# Antibody design against a Methylovorus glucosotrophus phage regulatory protein

The target was a phage regulatory protein from Methylovorus glucosotrophus, possibly a single domain of it.

Target sequence (residues unprefixed): MFRMDKHQKNVVDQVISLIEGGRPALAAALDISEQAIHKWVKSGRIPTERVRDVEELINFQITRYEMRPDIYGTQPENKAA

Starting Fv (heavy chain H: and light chain L:, each numbered sequentially): VH: QVQLVQSGAEVKKPGSSVKVSCKASGGTDNYDVISWVRQAPGQGLEWMGWIDLLSGETNYAQKFQGRVIITADESSNTAYMELNSLKSEDTAVYYCAKINHLRLKNLGTYYFEISGIWGQGTMVTVSS VL: DIVLTQTPLSLPVSLGDQASISCRSSQSLVDSNGKTDLHWYLQKPGQSPKLLIYKVSNRASGVPDRFSGSGSGTDFTLKISRVEAEDLGVYFCSQLDSNGRLTFGAGTKLELK

The two are predicted to dock like this:
């Protein structure tokens, strides 16, 4: 299926794909090394202490629940009005 | 960590122009936005404009529009601020400061964040 | 156009005093995500401004815990619990807007009585 390509990318690759300039730009925006970003790509995980920063940087296009479901669990459903 | 190093002090006559440099070093690439801020003796801080070192995109304060030209040399990771038609009230210390930023592909919108990284300042004295 | 108004403009203290500096904005600084880009700097004579507090209440690296920031909306406060000699200088509040524009308050000079 043509839509299966997102299943083949980890969430770190998905975050990077939203950003003009890719890995170097993300590293500069967070004041960290590209080597740190490389480690994130290899592990497929954004460090716990960076999840909220990254979420804000990408305007919540990928949420903390998608980045680290092991920490945040599933996204809460809408509250009843 | 990025460091910003500015060119040396200048003494200028009224009506001339000055060009102050700000070299960013210690970073991995040209993804910095460099902001220019001045401070007249005994006065507060006054923002002049910024430049994106990679794209060359600029944003100027209205007060300085038409008098200030901010440029970049991507190959040397250096920003320049040129102020024309100098007057005695332009006597000030001129600072560059790094602003962190990000652009999203689909939106083209800047996200900005304070970095706390400033150059050492460049004294420009305008006197006859 | 955002205007930041600091009070007082001069704050005489004795070492060991508490100090409190106010910064008021002409309009709310809260963005659509609930973030507030209101910052505090200390500038000592002959030096560049040094970032003390970013985003209202976060201390920059190496800033002692006697410095604290608070506030919301339009009203912000920097507090120093016990003034030391190294704290003397001019304090500026500053705002970074969504276009990368910086606005500064006029400054508060913290000086010995």
């Amino acid at each position: 299926m043509f839509r299966m390509d997102k299943h083949q990318k980890n969430v770190v690759d998905q975050v990077i794909s939203l950003i003009e300039g890719g890995r170097p730009a993300l590293a500069a925006a967070l004041d960290i090394s590209e080597q740190a970003i490389h480690k994130w790509v290899k592990s497929g995980r954004i460090p716990t202490e960076r999840v909220r920063d990254v979420e804000e940087l990408i305007n919540f296009q990928i949420t903390r629940y998608e980045m680290r479901p092991d920490i945040y669990g599933t996204q809460p459903e809408n509250k009843a009005a | 960590q990025v460091q910003l190093v500015q060119s040396g002090a200048e003494v200028k006559k009224p009506g001339s122009s000055v060009k102050v440099s700000c070299k960013a070093s210690g970073g991995t690439d040209n993804y910095d936005v460099i902001s220019w801020v001045r401070q007249a003796p005994g006065q507060g801080l006054e923002w002049m404009g910024w430049i994106d070192l990679l794209s060359g995109e600029t944003n100027y304060a209205q007060k300085f529009q038409g008098r200030v030209i901010i440029t970049a040399d991507e190959s040397s990771n250096t920003a320049y601020m040129e102020l024309n038609s100098l007057k005695s009230e332009d006597t000030a210390v001129y600072y560059c400061a790094k602003i962190n930023h990000l652009r999203l592909k689909n939106l083209g919108t800047y996200y900005f964040e304070i970095s706390g990284i400033w150059g050492q300042g460049t004294m420009v004295t305008v006197s006859s | 156009d955002i205007v930041l108004t600091q009070t007082p403009l001069s704050l005489p203290v004795s070492l060991g005093d508490q100090a409190s500096i106010s910064c008021r904005s002409s309009q709310s600084l809260v963005d659509s995500n609930g973030k507030t880009d209101l910052h505090w700097y200390l500038q000592k004579p002959g030096q560049s401004p040094k970032l003390l507090i970013y985003k209202v209440s976060n201390r920059a690296s190496g800033v002692p815990d006697r410095f604290s920031g608070s506030g919301s909306g339009t009203d912000f406060t920097l507090k120093i619990s016990r003034v030391e000699a190294e704290d003397l200088g001019v304090y500026f509040c500053s705002q970074l807007d969504s276009n990368g524009r910086l606005t500064f308050g006029a400054g508060t000079k913290l000086e010995l009585k």

All structures and binding outcomes here were computed predictions, and none was measured experimentally.

## The heavy-chain loops from Glu20 to Asp31

The first design put lysine in place of H:Arg103 and histidine in place of H:Glu113, both in CDR-H3. In the predictions, the pair appeared to boost binding. The lysine kept arginine's backbone hydrogen bond and packing with Glu20 but lost its salt bridge, while the histidine rested against Leu57, where glutamate had made no lasting contact.

H:Lys98 and H:Asn100 gained hydrogen bonds to the backbone of Ala28 and Ala29, respectively, although L:Lys35 lost its salt bridge with Glu56. Neither mutation was tested alone, so neither could take the credit. Both entered the parent sequence.

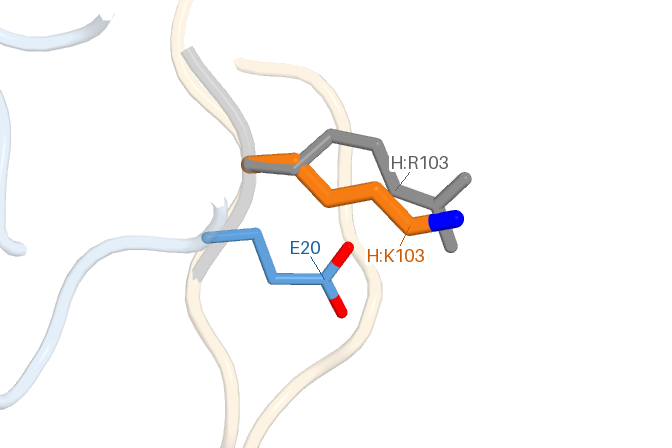
Lysine in place of H:Arg103 beside Glu20, with the old side chain gray, the new one orange and the target blue. Throughout, dashed lines are the polar contacts of just the one model drawn; some don't hold up in repeat predictions, and the text doesn't count them.

With aspartate in place of H:Tyr31, in CDR-H1, predicted binding deteriorated sharply. The tyrosine had covered Pro24, Ala25 and Ala28 on a target helix, whereas aspartate found no stable partner. A short, charged side chain was probably a poor cover for this nonpolar patch. The tyrosine stayed.

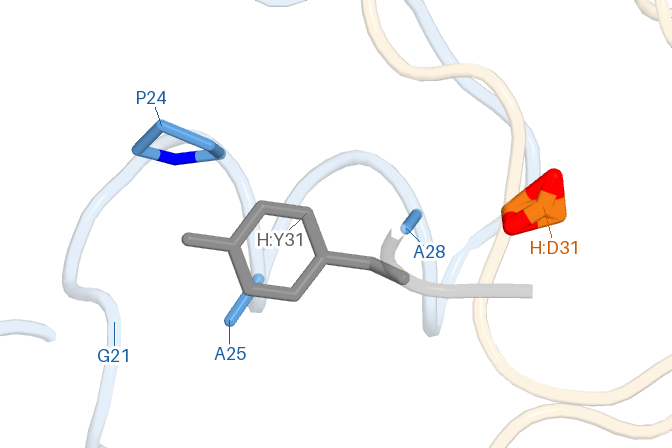
Aspartate in place of H:Tyr31, with Gly21, Pro24, Ala25 and Ala28.

My reading of the prediction was that isoleucine in place of H:Lys98, in CDR-H3, greatly weakened binding. Lysine had formed a salt bridge with Asp31 and a hydrogen bond to the Ala28 backbone, neither of which a hydrocarbon side chain can supply. That loss was the likely cause, though the mutant could not be placed reliably on the target. It was dropped.

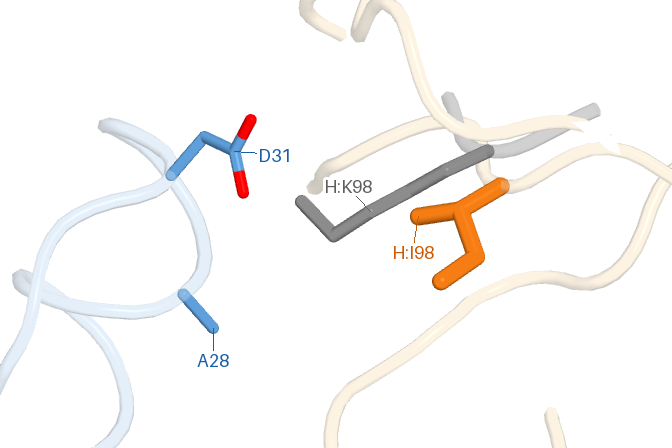
Isoleucine in place of H:Lys98, with Ala28 and Asp31.

## CDR-H3 around Leu18, Ile19, Leu57 and Ile58

The design with histidine in place of H:Leu104 showed far poorer computed binding. Leucine had lain against Ile58, and a polar ring plausibly suited that aliphatic neighbor less well. The new complex was too uncertain to reveal what histidine touched, and leucine was retained.

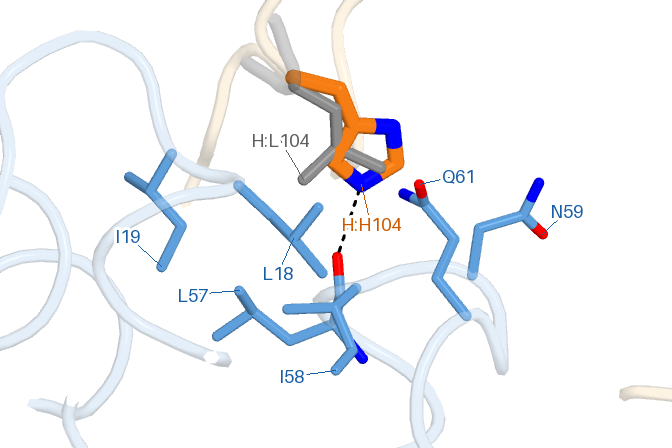
Histidine in place of H:Leu104, with Ile58 and neighbors including Leu18, Ile19 and Leu57.

As modelled, tyrosine in place of H:His113 appeared to be neutral. It preserved the packing on Leu57 and added a hydrogen bond to that residue's backbone, while H:Thr28 lost contact with Pro24. The extra bond brought no evident net benefit, so the parent sequence kept histidine.

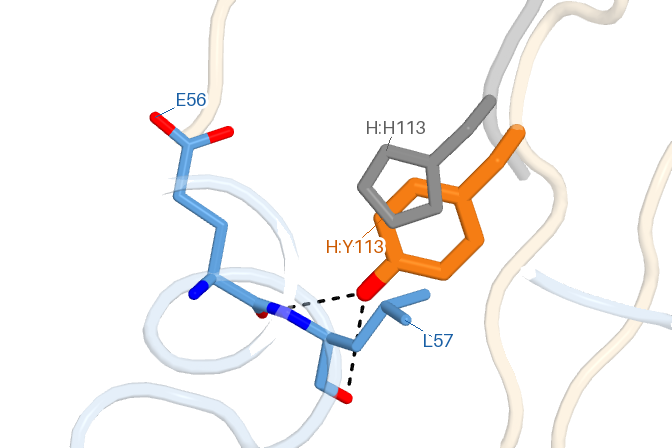
Tyrosine in place of H:His113, with Glu56 and Leu57.

Expected binding deteriorated with tryptophan in place of H:Asn106. Asparagine had only grazed Leu18 and Gln61, and the larger ring made no persistent contact. H:Leu104 gained packing on Leu18 while H:Leu107 lost it on Asn59, suggesting that the bulk disturbed the loop. The mutation was discarded.

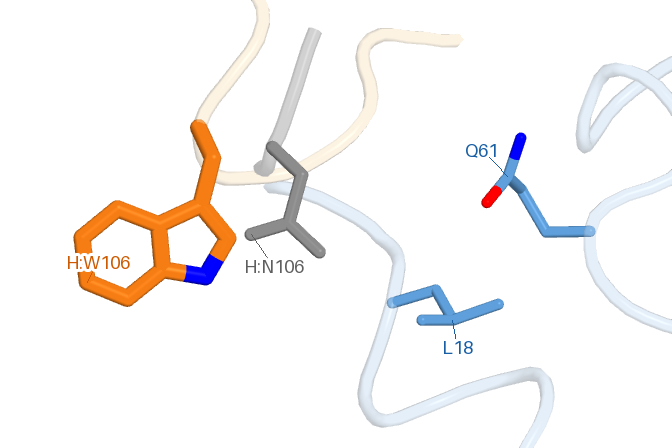
Tryptophan in place of H:Asn106, with Leu18 and Gln61.

Judging from the prediction, valine in place of H:Leu102 strengthened binding. Leucine had touched Ile19, Ala25, Ala29 and Leu57, and valine kept only Ile19 and Leu57. The site may have been tight, so that a shorter hydrophobic side chain let the loop settle more comfortably. Valine joined the parent sequence.

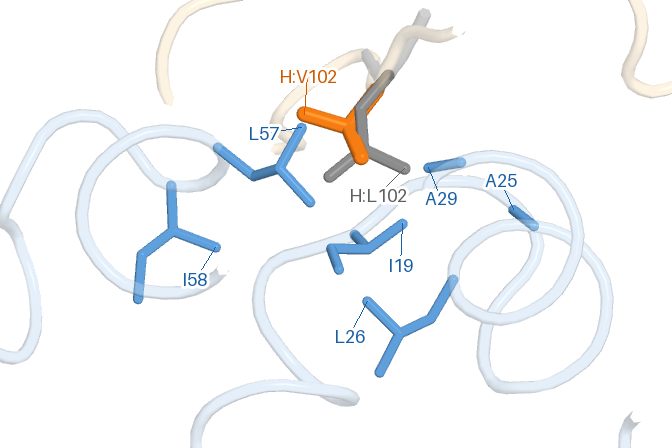
Valine in place of H:Leu102, among Ile19, Ala25, Leu26, Ala29, Leu57 and Ile58.

The design with leucine in place of H:Ile99 showed better predicted binding. Neither residue made sustained contact with the target, but the framework residue L:Tyr54 gained a hydrogen bond to Asp53. An indirect effect on loop shape or chain pairing was possible, although the contacts did not establish one. Leucine was carried forward.

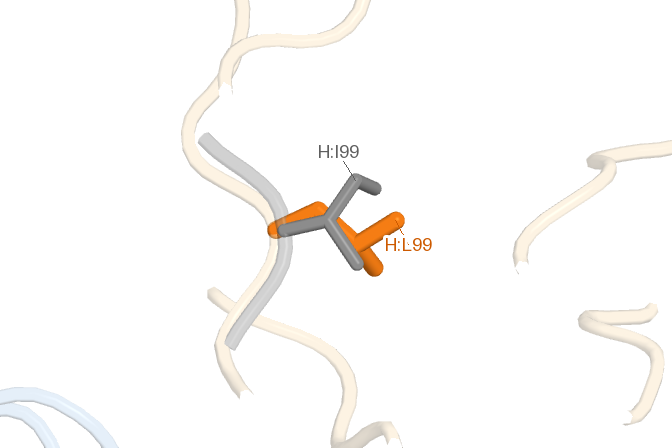
Leucine in place of H:Ile99, with no target residue near enough to draw.

## The Glu56 to Phe60 stretch and the CDR-H1 edge

In the calculations, arginine in place of L:Lys35, in CDR-L1, appeared to be neutral. Both side chains lay against Glu56, and arginine added a salt bridge to it, while H:Thr28 came away from Pro24. The cost of taking charges out of water may have offset the new pairing. Lysine remained.

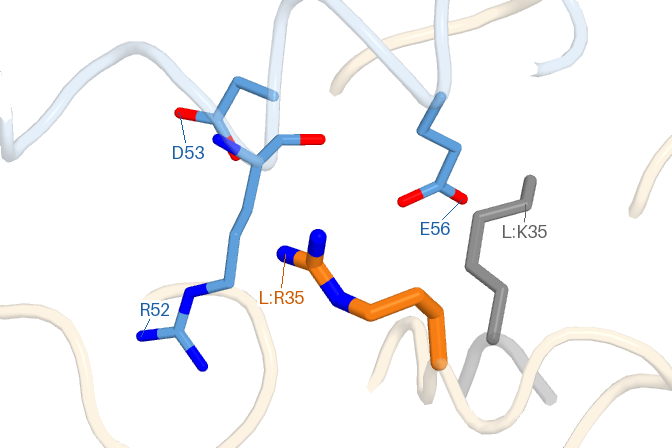
Arginine in place of L:Lys35, with Arg52, Asp53 and Glu56.

Modelled binding remained comparable with serine in place of H:Tyr111, in CDR-H3. Serine gave up the ring's packing on Leu57 and Asn59, but still hydrogen-bonded to Asn59 and added a bond to the Leu57 backbone. H:Leu104 also picked up contact with Asn59. The ring seemed dispensable, but the parent sequence was left as it was.

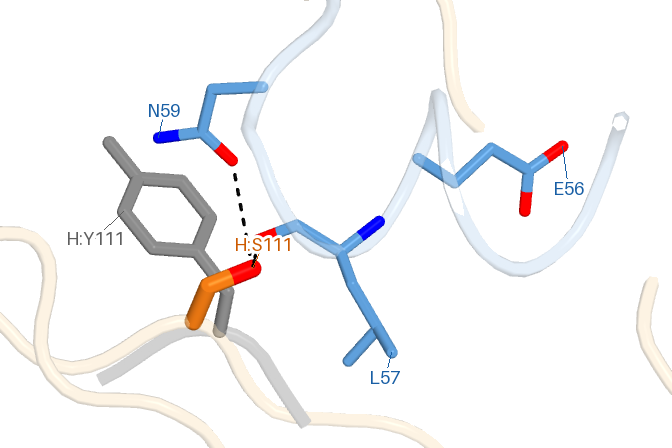
Serine in place of H:Tyr111, with Glu56, Leu57 and Asn59.

I took the prediction to mean that serine in place of H:Asp29, in CDR-H1, left binding essentially unchanged. Neither residue engaged the target consistently, which probably explained why the charge mattered little. Serine was not adopted.

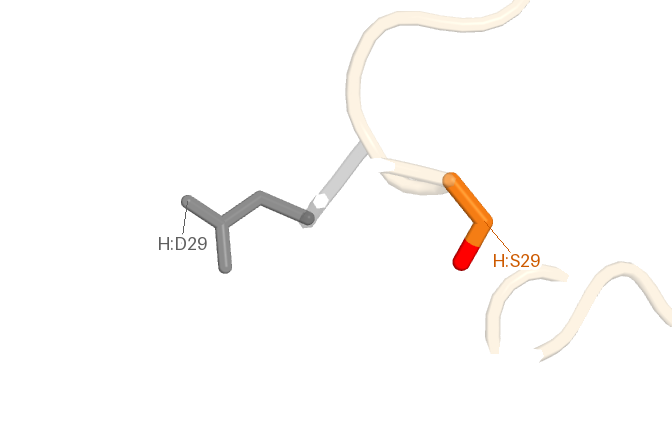
Serine in place of H:Asp29, with the old binder laid onto the new pose and no target residue near enough to draw.

The design combining serine in place of H:Asp29 with tyrosine in place of L:Asn33 showed poorer computed binding. The serine merely brushed Pro24 and Ala28. In CDR-L1, asparagine had hydrogen-bonded to Asn59 and rested on Phe60, whereas tyrosine only packed against Asn59. H:Tyr111 lost its bond to Asn59 too. Since serine alone had been neutral, tyrosine was the likelier cause. Neither was kept.

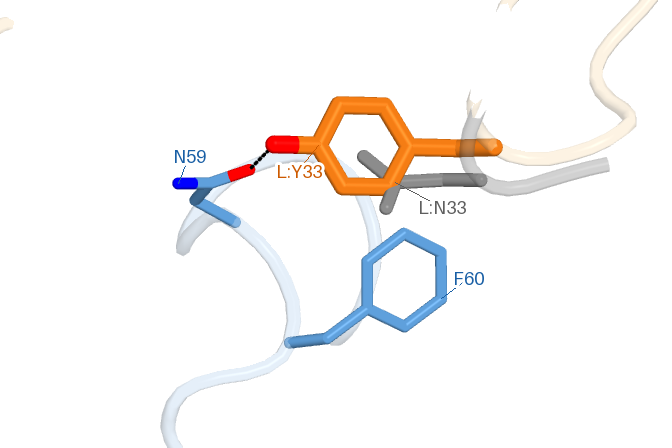
Tyrosine in place of L:Asn33, with Asn59 and Phe60.

## CDR-H3 and CDR-L1 around Ala29, Leu57 and Asn59

In the predictions, methionine in place of H:Val102 appeared to compromise binding severely. It retained the contacts with Ile19 and Leu57 and reached further, to Leu26. Together with valine's advantage over leucine, this suggested that longer side chains crowded the site even as they touched more of it. Valine stayed.

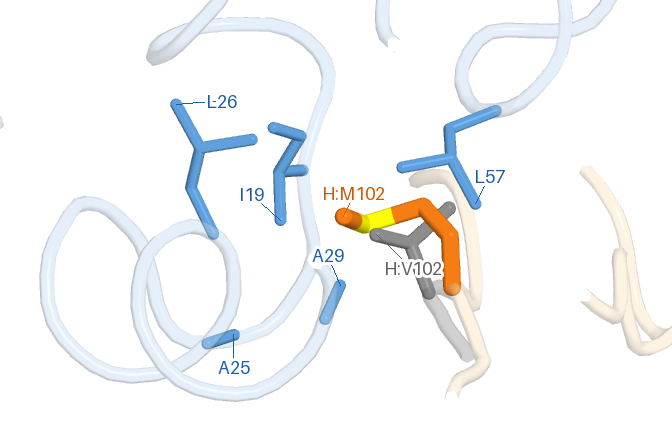
Methionine in place of H:Val102, among Ile19, Ala25, Leu26, Ala29 and Leu57.

With tyrosine in place of H:His113, now in a parent sequence carrying H:Leu99 and H:Val102, predicted binding deteriorated. Histidine had sat against Asp53 and Leu57. Tyrosine kept Leu57 but exchanged Asp53 for Ala29, hydrogen-bonding to its backbone while H:Asn100 lost its own bond there. H:Thr28 also parted from Glu34, and H:Tyr31 from Gly21. The same mutation had been neutral earlier, so the altered loop may have left less room for the larger ring. Histidine was retained.

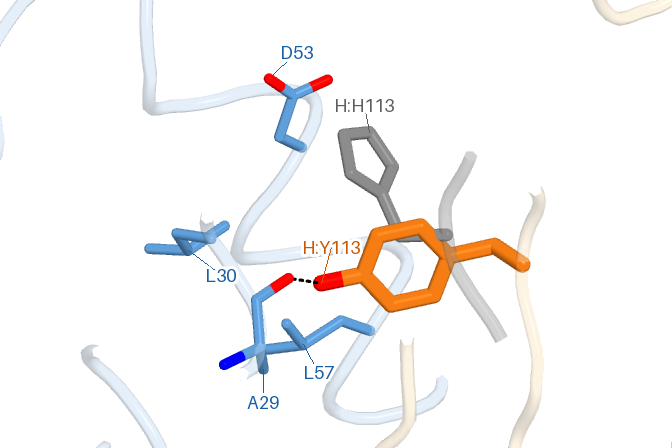
Tyrosine in place of H:His113, with Ala29, Leu30, Asp53 and Leu57.

My reading was that arginine in place of H:Tyr111 left expected binding about the same. It preserved the packing on Leu57 and Asn59 and traded the Asn59 hydrogen bond for one to the Glu56 backbone. L:Lys35 gained a salt bridge with Glu56 while L:Tyr54 lost its bond to Asp53, changes that may have balanced. The mutation was not carried forward.

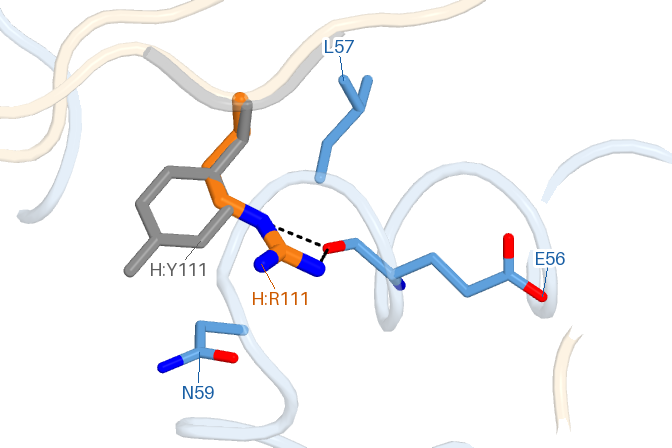
Arginine in place of H:Tyr111, with Glu56, Leu57 and Asn59.

The design with arginine in place of H:His101 and tyrosine in place of L:Asn33 showed poorer modelled binding. In CDR-H3, histidine had skimmed Ala25, Ala29 and Leu57, and arginine skimmed only Ala29. The tyrosine kept a hydrogen bond to Asn59 this time but again lost Phe60. H:Tyr31 also lost Gly21, and H:His113 lost Asp53. The repeated loss of Phe60 cast suspicion on the tyrosine, though neither mutation was isolated. Both were dropped.

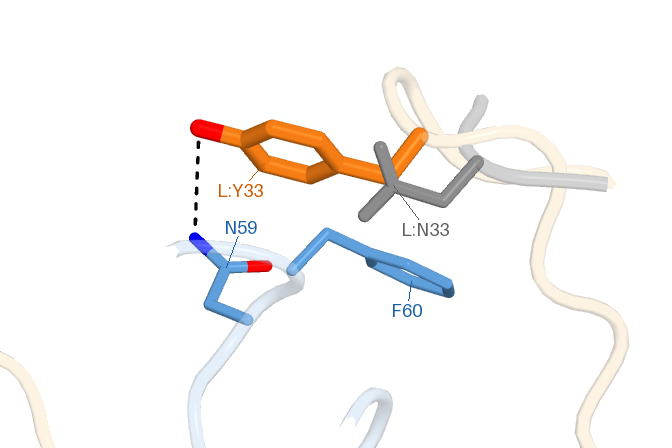
Tyrosine in place of L:Asn33, shown beside Asn59 and Phe60.

## The whole interface

The best design carried leucine in place of H:Ile99, valine in place of H:Leu102, lysine in place of H:Arg103 and histidine in place of H:Glu113. It was predicted to bind far better than the starting Fv, and its interface was modelled with confidence.

Final sequence: VH: QVQLVQSGAEVKKPGSSVKVSCKASGGTDNYDVISWVRQAPGQGLEWMGWIDLLSGETNYAQKFQGRVIITADESSNTAYMELNSLKSEDTAVYYCAKLNHVKLKNLGTYYFHISGIWGQGTMVTVSS VL: DIVLTQTPLSLPVSLGDQASISCRSSQSLVDSNGKTDLHWYLQKPGQSPKLLIYKVSNRASGVPDRFSGSGSGTDFTLKISRVEAEDLGVYFCSQLDSNGRLTFGAGTKLELK

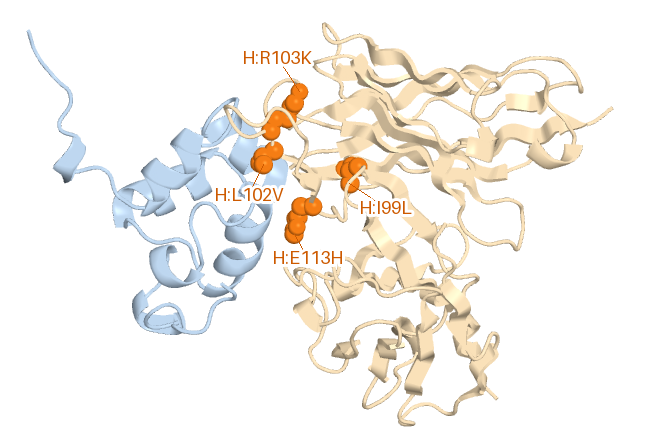
The whole final complex, with the target pale blue, the binder pale orange and the side chains that differ from the start as orange spheres.

The predictions favored an interface carried mainly by CDR-H3, with compact, hydrophobic H:Val102 against Ile19 and Leu57, aliphatic H:Leu104 against Leu18 and Ile58, and positively charged H:Lys98 paired with Asp31. H:Lys103 and H:Lys105 supplied backbone hydrogen bonds to Glu20 and Leu18. Histidine suited H:113 better than tyrosine in the final loop, and leucine at H:99 seemed to help indirectly. Outside that loop, the preferred residues were aromatic H:Tyr31 over Pro24 and Ala25 and, less certainly, small, polar L:Asn33 beside Asn59 and Phe60.

The predictions disfavored long side chains at H:102, histidine at H:104, tryptophan at H:106, and giving up either the charge at H:98 or the ring at H:31. Positions H:29, H:111 and L:35 tolerated the single mutations tried without gaining from them. Fit appeared to matter more on this target than an extra hydrogen bond or salt bridge.